Biochemist: The target is a DUF3617 domain-containing protein from Paracoccaceae: MIARAGLAMALMSGAAIAQTVQPSDFNGDWTAGDPSACVLFRDSENFAMRIENGVMQGLESSCDMRDPVPVRGMGALLFDMSCGGEGETWTYRALFMQDGPDHLILVQDGLAQTLSRCLNTQPSGAGTPSK

The starting minibinder is: SREARRRLRRAARRYEEARQRRRERRRRGEDDDDDEDEEAAARRRYARALRRAARADGVSLSDAPPELRRVYQALEFGLPVPELNIEAAFRRLR

The two are predicted to dock like this:
């Protein structure tokens, strides 16, 4: 009759440890260039990619950021990246790590680099009128 | 295939040339939207040529050597584009 004691404590412990970084913390526009001059998907130097609700969007491709795995004590998530564009699909594994609220470290395929959160982002069609 | 690698080499060269022309014009204060559009188009062509070259050898980007895949990701997602030794990368391709 009284068999409900031990289960609740184990669940609480696990939840508390997993809260250091969330996938939504990476939402934003990110550049390897000047964060005050970001242009979405256009400028090779101040190119801004967009991460929004589990999707990383680039020029002609996008990736779903699947199955996040926290890296304990590092402010980082590992993702299985599931990508597609122009009739191709591919996958790879990536690490996304916070370096404060406005910087991220991205590690993939032997490449590690820091990106800056854009202060503002010009639309990709800034120089091209709507048709 | 040899033809697909030749096209990839040309696309990589055209991208570097477009990038260098834009950098030079920017130093002179002459950069404009047409220069930016040319570089963006060259970037797209390089990424497409990379996909086609891997496909011509029957390999998806998932199975490609990391050095080939990281150039593709840099082109598509606005990262600094690392140097690619096309011949070496394709010699190691399965």
């Amino acid at each position: 009759m009284i068999a409900r004691a031990g289960l609740a404590m184990a669940l609480m412990s696990g939840a508390a440890i997993a809260q250091t970084v969330q996938p939504s913390d990476f939402n934003g526009d990110w550049t390897a260039g000047d964060p005050s001059a970001c242009v979405l998907f256009r400028d090779s130097e101040n190119f801004a990619m967009r991460i929004e609700n589990g999707v990383m969007q680039g020029l002609e491709s996008s990736c779903d950021m699947r199955d996040p795995v926290p890296v304990r004590g590092m402010g980082a998530l590992l993702f299985d990246m599931s990508c597609g564009g122009e009739g191709e699909t591919w996958t790879y594994r990536a690490l996304f790590m916070q370096d404060g609220p406005d910087h991220l470290i991205l590690v993939q395929d032997g490449l590690a680099q820091t990106l800056s959160r854009c202060l503002n982002t010009q639309p990709s069609g800034a120089g091209t009128p709507s048709k | 295939s040899r033809e697909a690698r030749r096209r990839l080499r040309r696309a990589a060269r055209r991208y570097e040339e477009a990038r260098q022309r834009r950098r030079e014009r920017r130093r002179r204060g002459e950069d404009d939207d047409d220069d930016e559009d040319e570089e963006a188009a060259a970037r797209r062509r390089y990424a497409r040529a990379l996909r086609r070259a891997a496909r011509a050898d029957g390999v998806s980007l998932s199975d490609a050597p990391p050095e080939l895949r990281r150039v593709y990701q840099a082109l598509e997602f606005g990262l600094p584009v690392p140097e690619l030794n096309i011949e070496a990368a394709f010699r190691r391709l399965r």

Where do they meet?

Structural biologist: Mainly on the target's strands and adjoining loops, where hydrophobic M49, M56 and W90 accompany acidic E60, E86, E88 and D109. The binder uses mostly helices 2 and 3 and nearby loops. Nothing here has been made or assayed; structures and binding effects alike are predictions.

Biochemist: With the start as the reference, what about binder substitutions E36D, R44D, P66E and F77P?

Structural biologist: E36 and R44 pair with target R42 and E60, P66 touches target D109, and F77 nestles among target M49, M56, Q57, G58, S61, S62 and C63. The candidate is predicted to be severely damaging, with no reliable binding mode. Proline removes the ring and may distort helix 3, while the new acids could repel acidic partners.

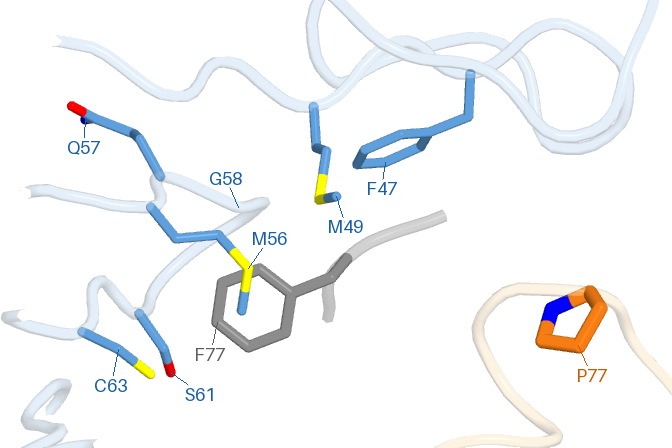
F77P overlaid on the earlier pose near target M49 and M56, with old side chains gray, new ones orange and target residues blue. Each close-up shows one of several predicted models, with close polar atoms joined by dashes; some don't hold up in repeat predictions, and the text doesn't count them.

Biochemist: D37E and P66R?

Structural biologist: D37 grazes target R42, and P66 rests against target D109. The pair is predicted to be beneficial and becomes the reference. The longer E37 forms a salt bridge with R42, while R66 keeps the D109 contact, perhaps adding favorable charge.

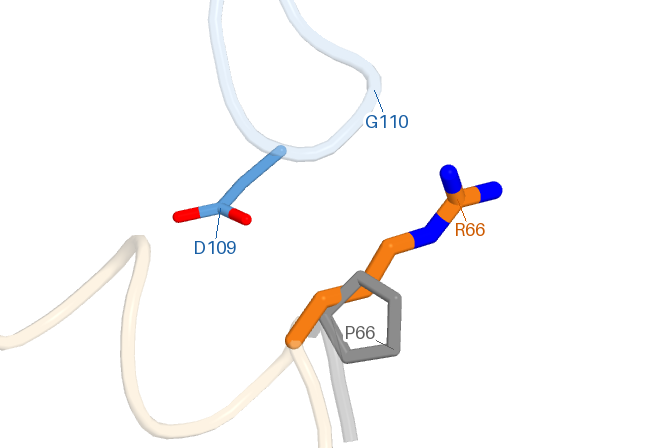
P66R beside target D109 and G110.

Biochemist: R66N with F77W?

Structural biologist: R66 touches target D109, and F77 fills the methionine-lined site. Predicted affinity is far lower, and the placement becomes uncertain. Tryptophan may be too bulky, though the lost charge could also matter.

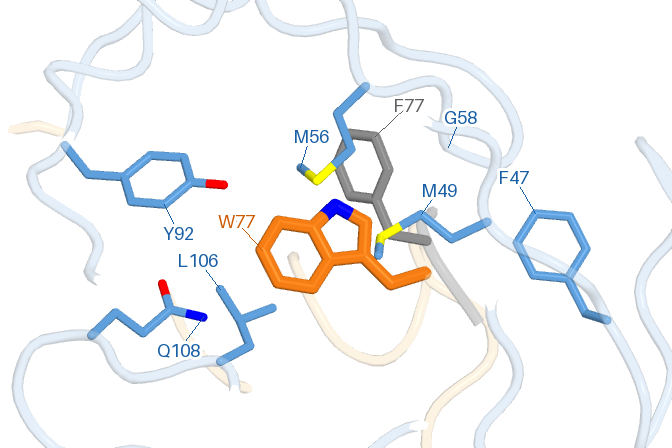
F77W near target M49, M56 and Y92.

Biochemist: R23N, R43L, L75E and F77L?

Structural biologist: Neither arginine has a lasting partner, L75 brushes target L59, and F77 occupies its usual site. This candidate is predicted to bind much worse, without a dependable pose. Leucine may fill that site less well than a flat ring.

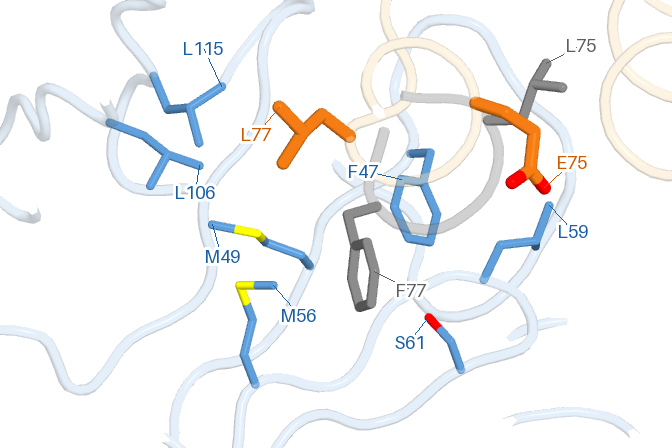
F77L and L75E near target M49, M56 and L59.

Biochemist: D31R and P80E?

Structural biologist: D31 is off the interface; P80 touches target A32 and hydrogen-bonds through its backbone to target Q113. The pair is expected to enhance affinity and is carried forward. R31 finds no partner, E80 keeps the backbone bond, and binder Q73 gains contact with target Q108. Other packing is lost, so the contacts don't clearly explain the gain.

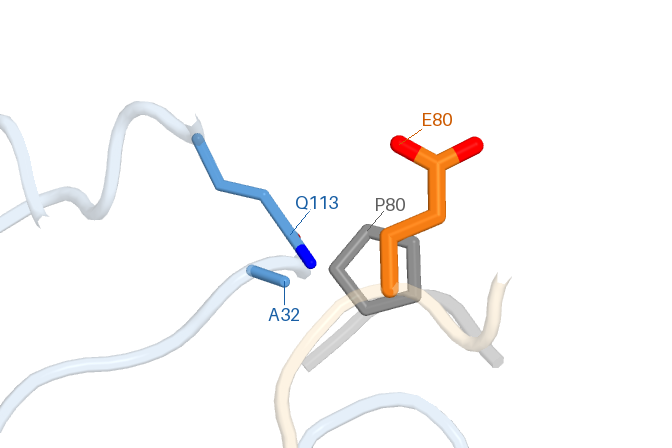
P80E beside target A32 and Q113.

Biochemist: S62W and L79I?

Structural biologist: Binder S62 lies against target W90 and bonds to the target's T91 backbone, while L79 contacts target L106 and L115. They are predicted to be strongly deleterious. W62 keeps W90 but loses the hydrogen bond, and I79 trades both leucines for target Q113. Either loss could be responsible.

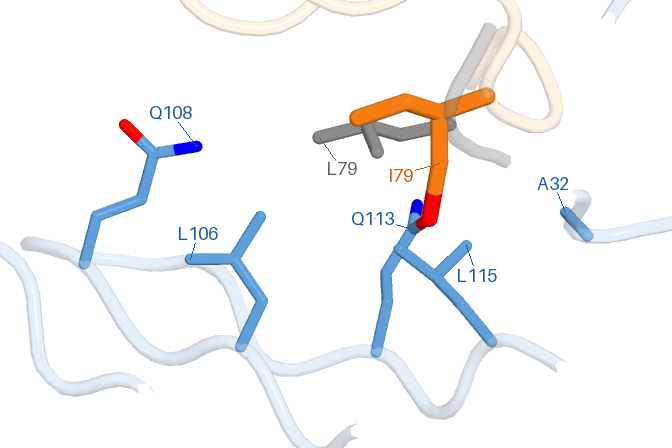
L79I near target L106, Q113 and L115.

Biochemist: R45N and R70Q?

Structural biologist: R45 has no regular contact; R70 leans on target D109 and bonds to its backbone. Predicted affinity is lower. N45 stays free, and Q70 keeps both interactions while adding target L111, but binder Q73 loses target Q108. Removing positive charge near an acid may be the cost.

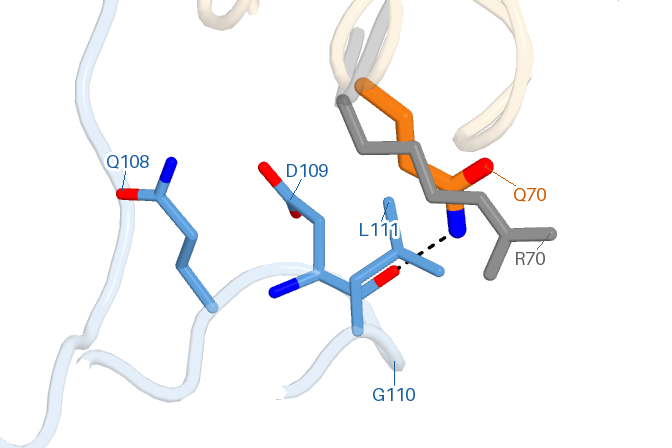
R70Q near target D109 and L111.

Biochemist: R69V and E76Y?

Structural biologist: R69 lies on target W90 and pairs with target D109. E76 hydrogen-bonds to the target's L59–S61 backbone and S61 side chain. The combination is expected to reduce affinity. V69 loses the salt bridge and hardly reaches W90. Y76 keeps the L59 backbone bond and gains one to target E86, which apparently cannot offset the lost polar contacts.

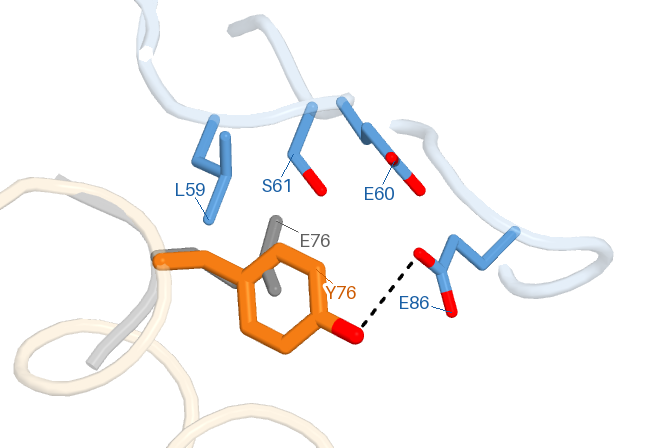
E76Y near target L59, S61 and E86.

Biochemist: A40L, R52E, S62D and N85D?

Structural biologist: A40 touches target D43, binder S62 meets target W90 and T91, and R52 and N85 lack steady partners. The set is predicted to be advantageous and becomes the reference. L40 packs against target L59, and D62 adds a second hydrogen bond to T91; E52 and D85 remain unengaged. The new contacts plausibly outweigh binder R26's lost salt bridge to target E45, though no substitution is isolated.

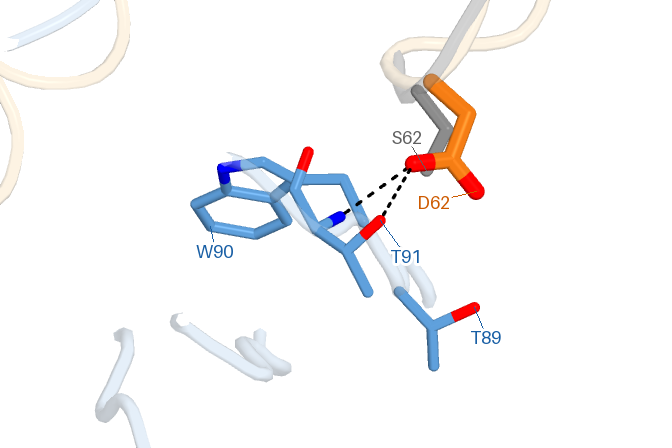
S62D beside target W90 and T91.

Biochemist: R44N with F77P?

Structural biologist: R44 touches target L59 and pairs with target E60, while F77 sits by target M49 and M56. The candidate is predicted to bind far worse, with no credible pose. It probably suffers from losing the ring, the positive charge or both.

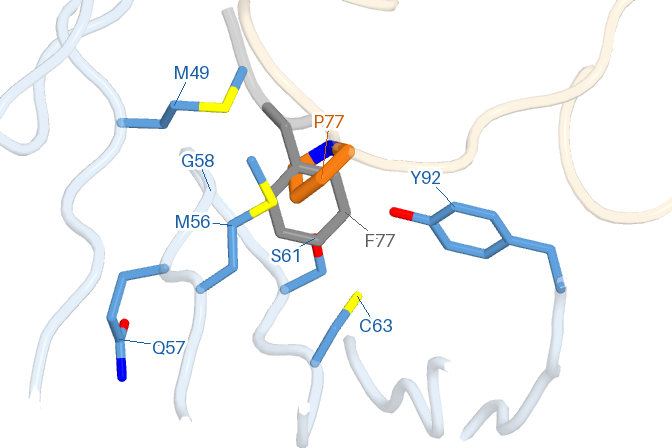
F77P near target M49, M56 and C63.

Biochemist: R55K, L61N, Y72M and G78Y?

Structural biologist: R55 pairs with target E88, binder L61 contacts target E88 and W90, Y72 also meets W90, and G78 skims target A32 and F47. The set is predicted to be highly damaging, leaving the complex ill-defined. Poorer hydrophobic cover for W90 and crowding at binder position 78 are both plausible.

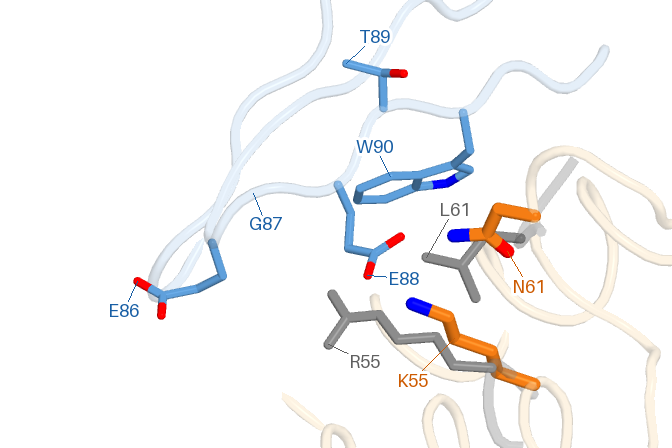
R55K and L61N overlaid on the earlier pose near target E88 and W90.

Biochemist: R43Q, L61E, Q73E and L79Y?

Structural biologist: Their original partners on the target are L59 for R43, E88 and W90 for L61, and L106 and L115 for L79. Q73 hydrogen-bonds to target W90, Q108 and D109. Predicted affinity is much lower, and no convincing pose emerges. The added glutamates may be repelled by E88 and D109.

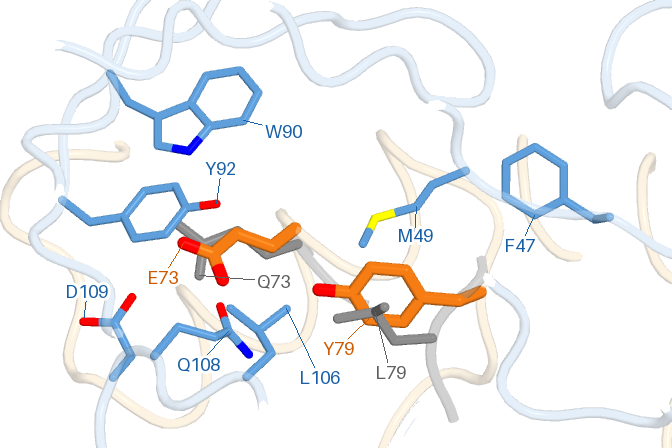
Q73E and L79Y overlaid on the earlier pose near target W90, L106 and D109.

Biochemist: R22M and R51F?

Structural biologist: R22 has no steady partner, whereas R51 lies against target E86 and E88. The pair is expected to reduce affinity sharply. Neither replacement engages the target, and binder R44 loses its salt bridge to target E60. An uncharged ring seems a poor match for two acids.

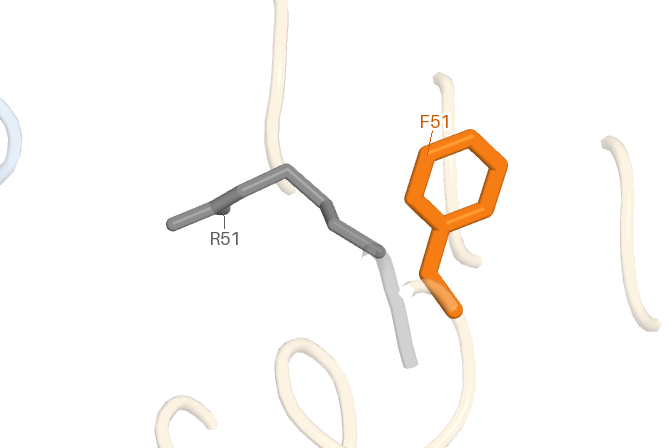
R51F with the old binder overlaid on the new pose, and no target residue near enough to draw.

Biochemist: R51M and L79F?

Structural biologist: R51 contacts those same acids, and L79 the target's L106 and L115. This is predicted to be very deleterious. The binder shifts, and M51 loses its partners. F79 additionally reaches target M49, M56 and Q113, but extra packing evidently doesn't compensate. Again, arginine's charge may be what is missing.

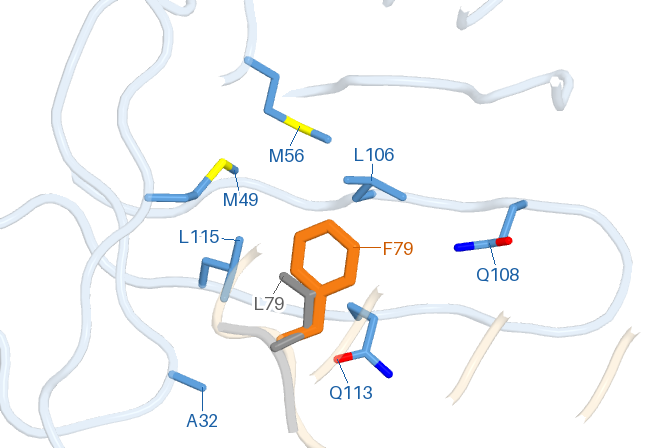
L79F near target M49, M56, L106 and L115.

Biochemist: R70K and E76A?

Structural biologist: R70 bonds to the target's D109 backbone, and E76 to its L59–S61 stretch. The candidate is predicted to bind far worse. K70 moves to target G110 and L111, while A76 keeps only the L59 backbone bond. Glutamate's hydrogen bonds appear worth having despite the like charge of target E60, although K70 may share the blame.

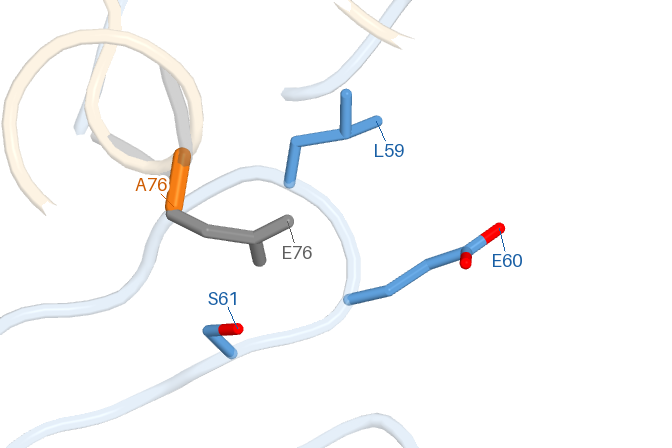
E76A beside target L59, E60 and S61.

Biochemist: L61N, F77V, G78Y and E80Y?

Structural biologist: Binder L61 covers target W90, F77 fills its site, G78 skims target A32 and F47, and E80's backbone bonds to target Q113. The set is predicted to be severely damaging, with no trustworthy placement. Weakening two hydrophobic anchors is a likely cause.

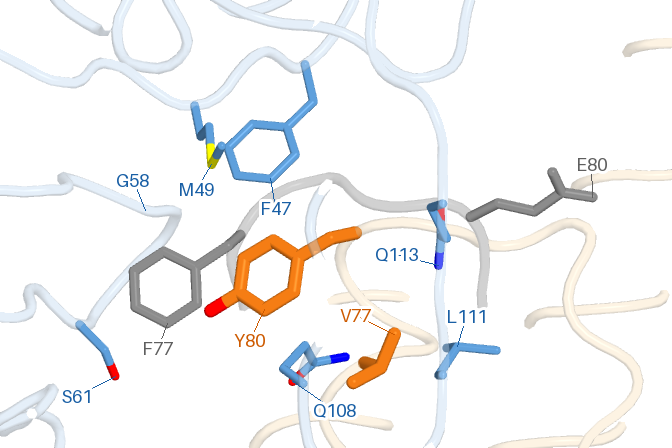
F77V and E80Y overlaid on the earlier pose near target M49 and Q113.

Biochemist: E36R and G78V?

Structural biologist: E36 now lacks a steady partner, and G78 only grazes target A32 and F47. Predicted affinity is far lower, with the pose unresolved. As with tyrosine, valine may not fit the space or backbone shape that glycine allows, though E36R could contribute.

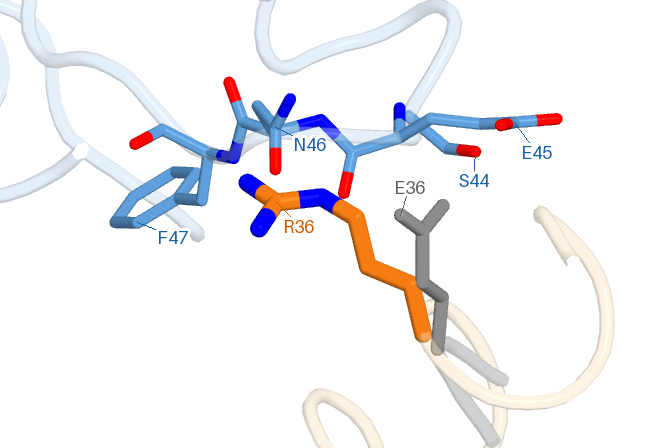
E36R overlaid on the earlier pose near target E45 and F47.

Biochemist: Which design comes out best?

Structural biologist: The reference carrying D31R, D37E, A40L, R52E, S62D, P66R, P80E and N85D. It is predicted to bind far better than the start, with a confidently modelled interface: SREARRRLRRAARRYEEARQRRRERRRRGERDDDDEEEELAARRRYARALREAARADGVSLDDAPRELRRVYQALEFGLEVPELDIEAAFRRLR

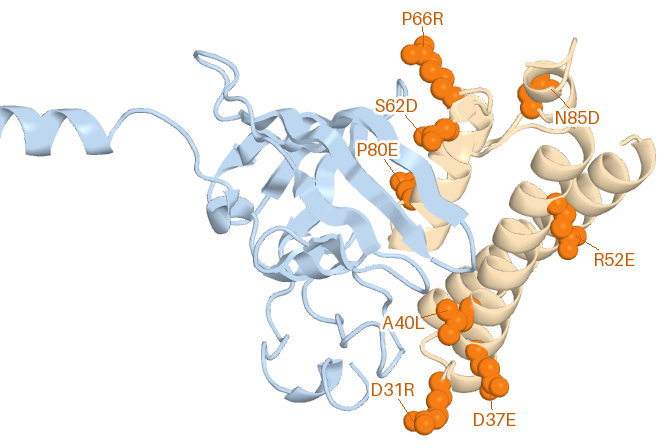
The final complex, with the target pale blue, the binder pale orange and side chains differing from the start as orange spheres.

Biochemist: So what does this target want?

Structural biologist: Substitutions came in groups, so individual roles are inferred. The predictions favor a hydrophobic center: binder F77 against target M49 and M56, L79 against target L106 and L115, and L61 and Y72 over target W90, with glycine kept at binder position 78. Binder L40 adds packing on target L59.

Around that center, they favor binder arginines facing target acids: R44 at E60, R51 and R55 around E86 and E88, and R66, R69 and R70 at D109. Hydrogen bonds complete the fit, from binder D62 to target T91, Q73 to target W90, Q108 and D109, and E76 to the target's L59–S61 stretch.

They disfavor resizing F77, reshaping L79, adding bulk at G78, making binder L61 polar, removing E76's carboxylate or stripping positive charge from beside the target's acids.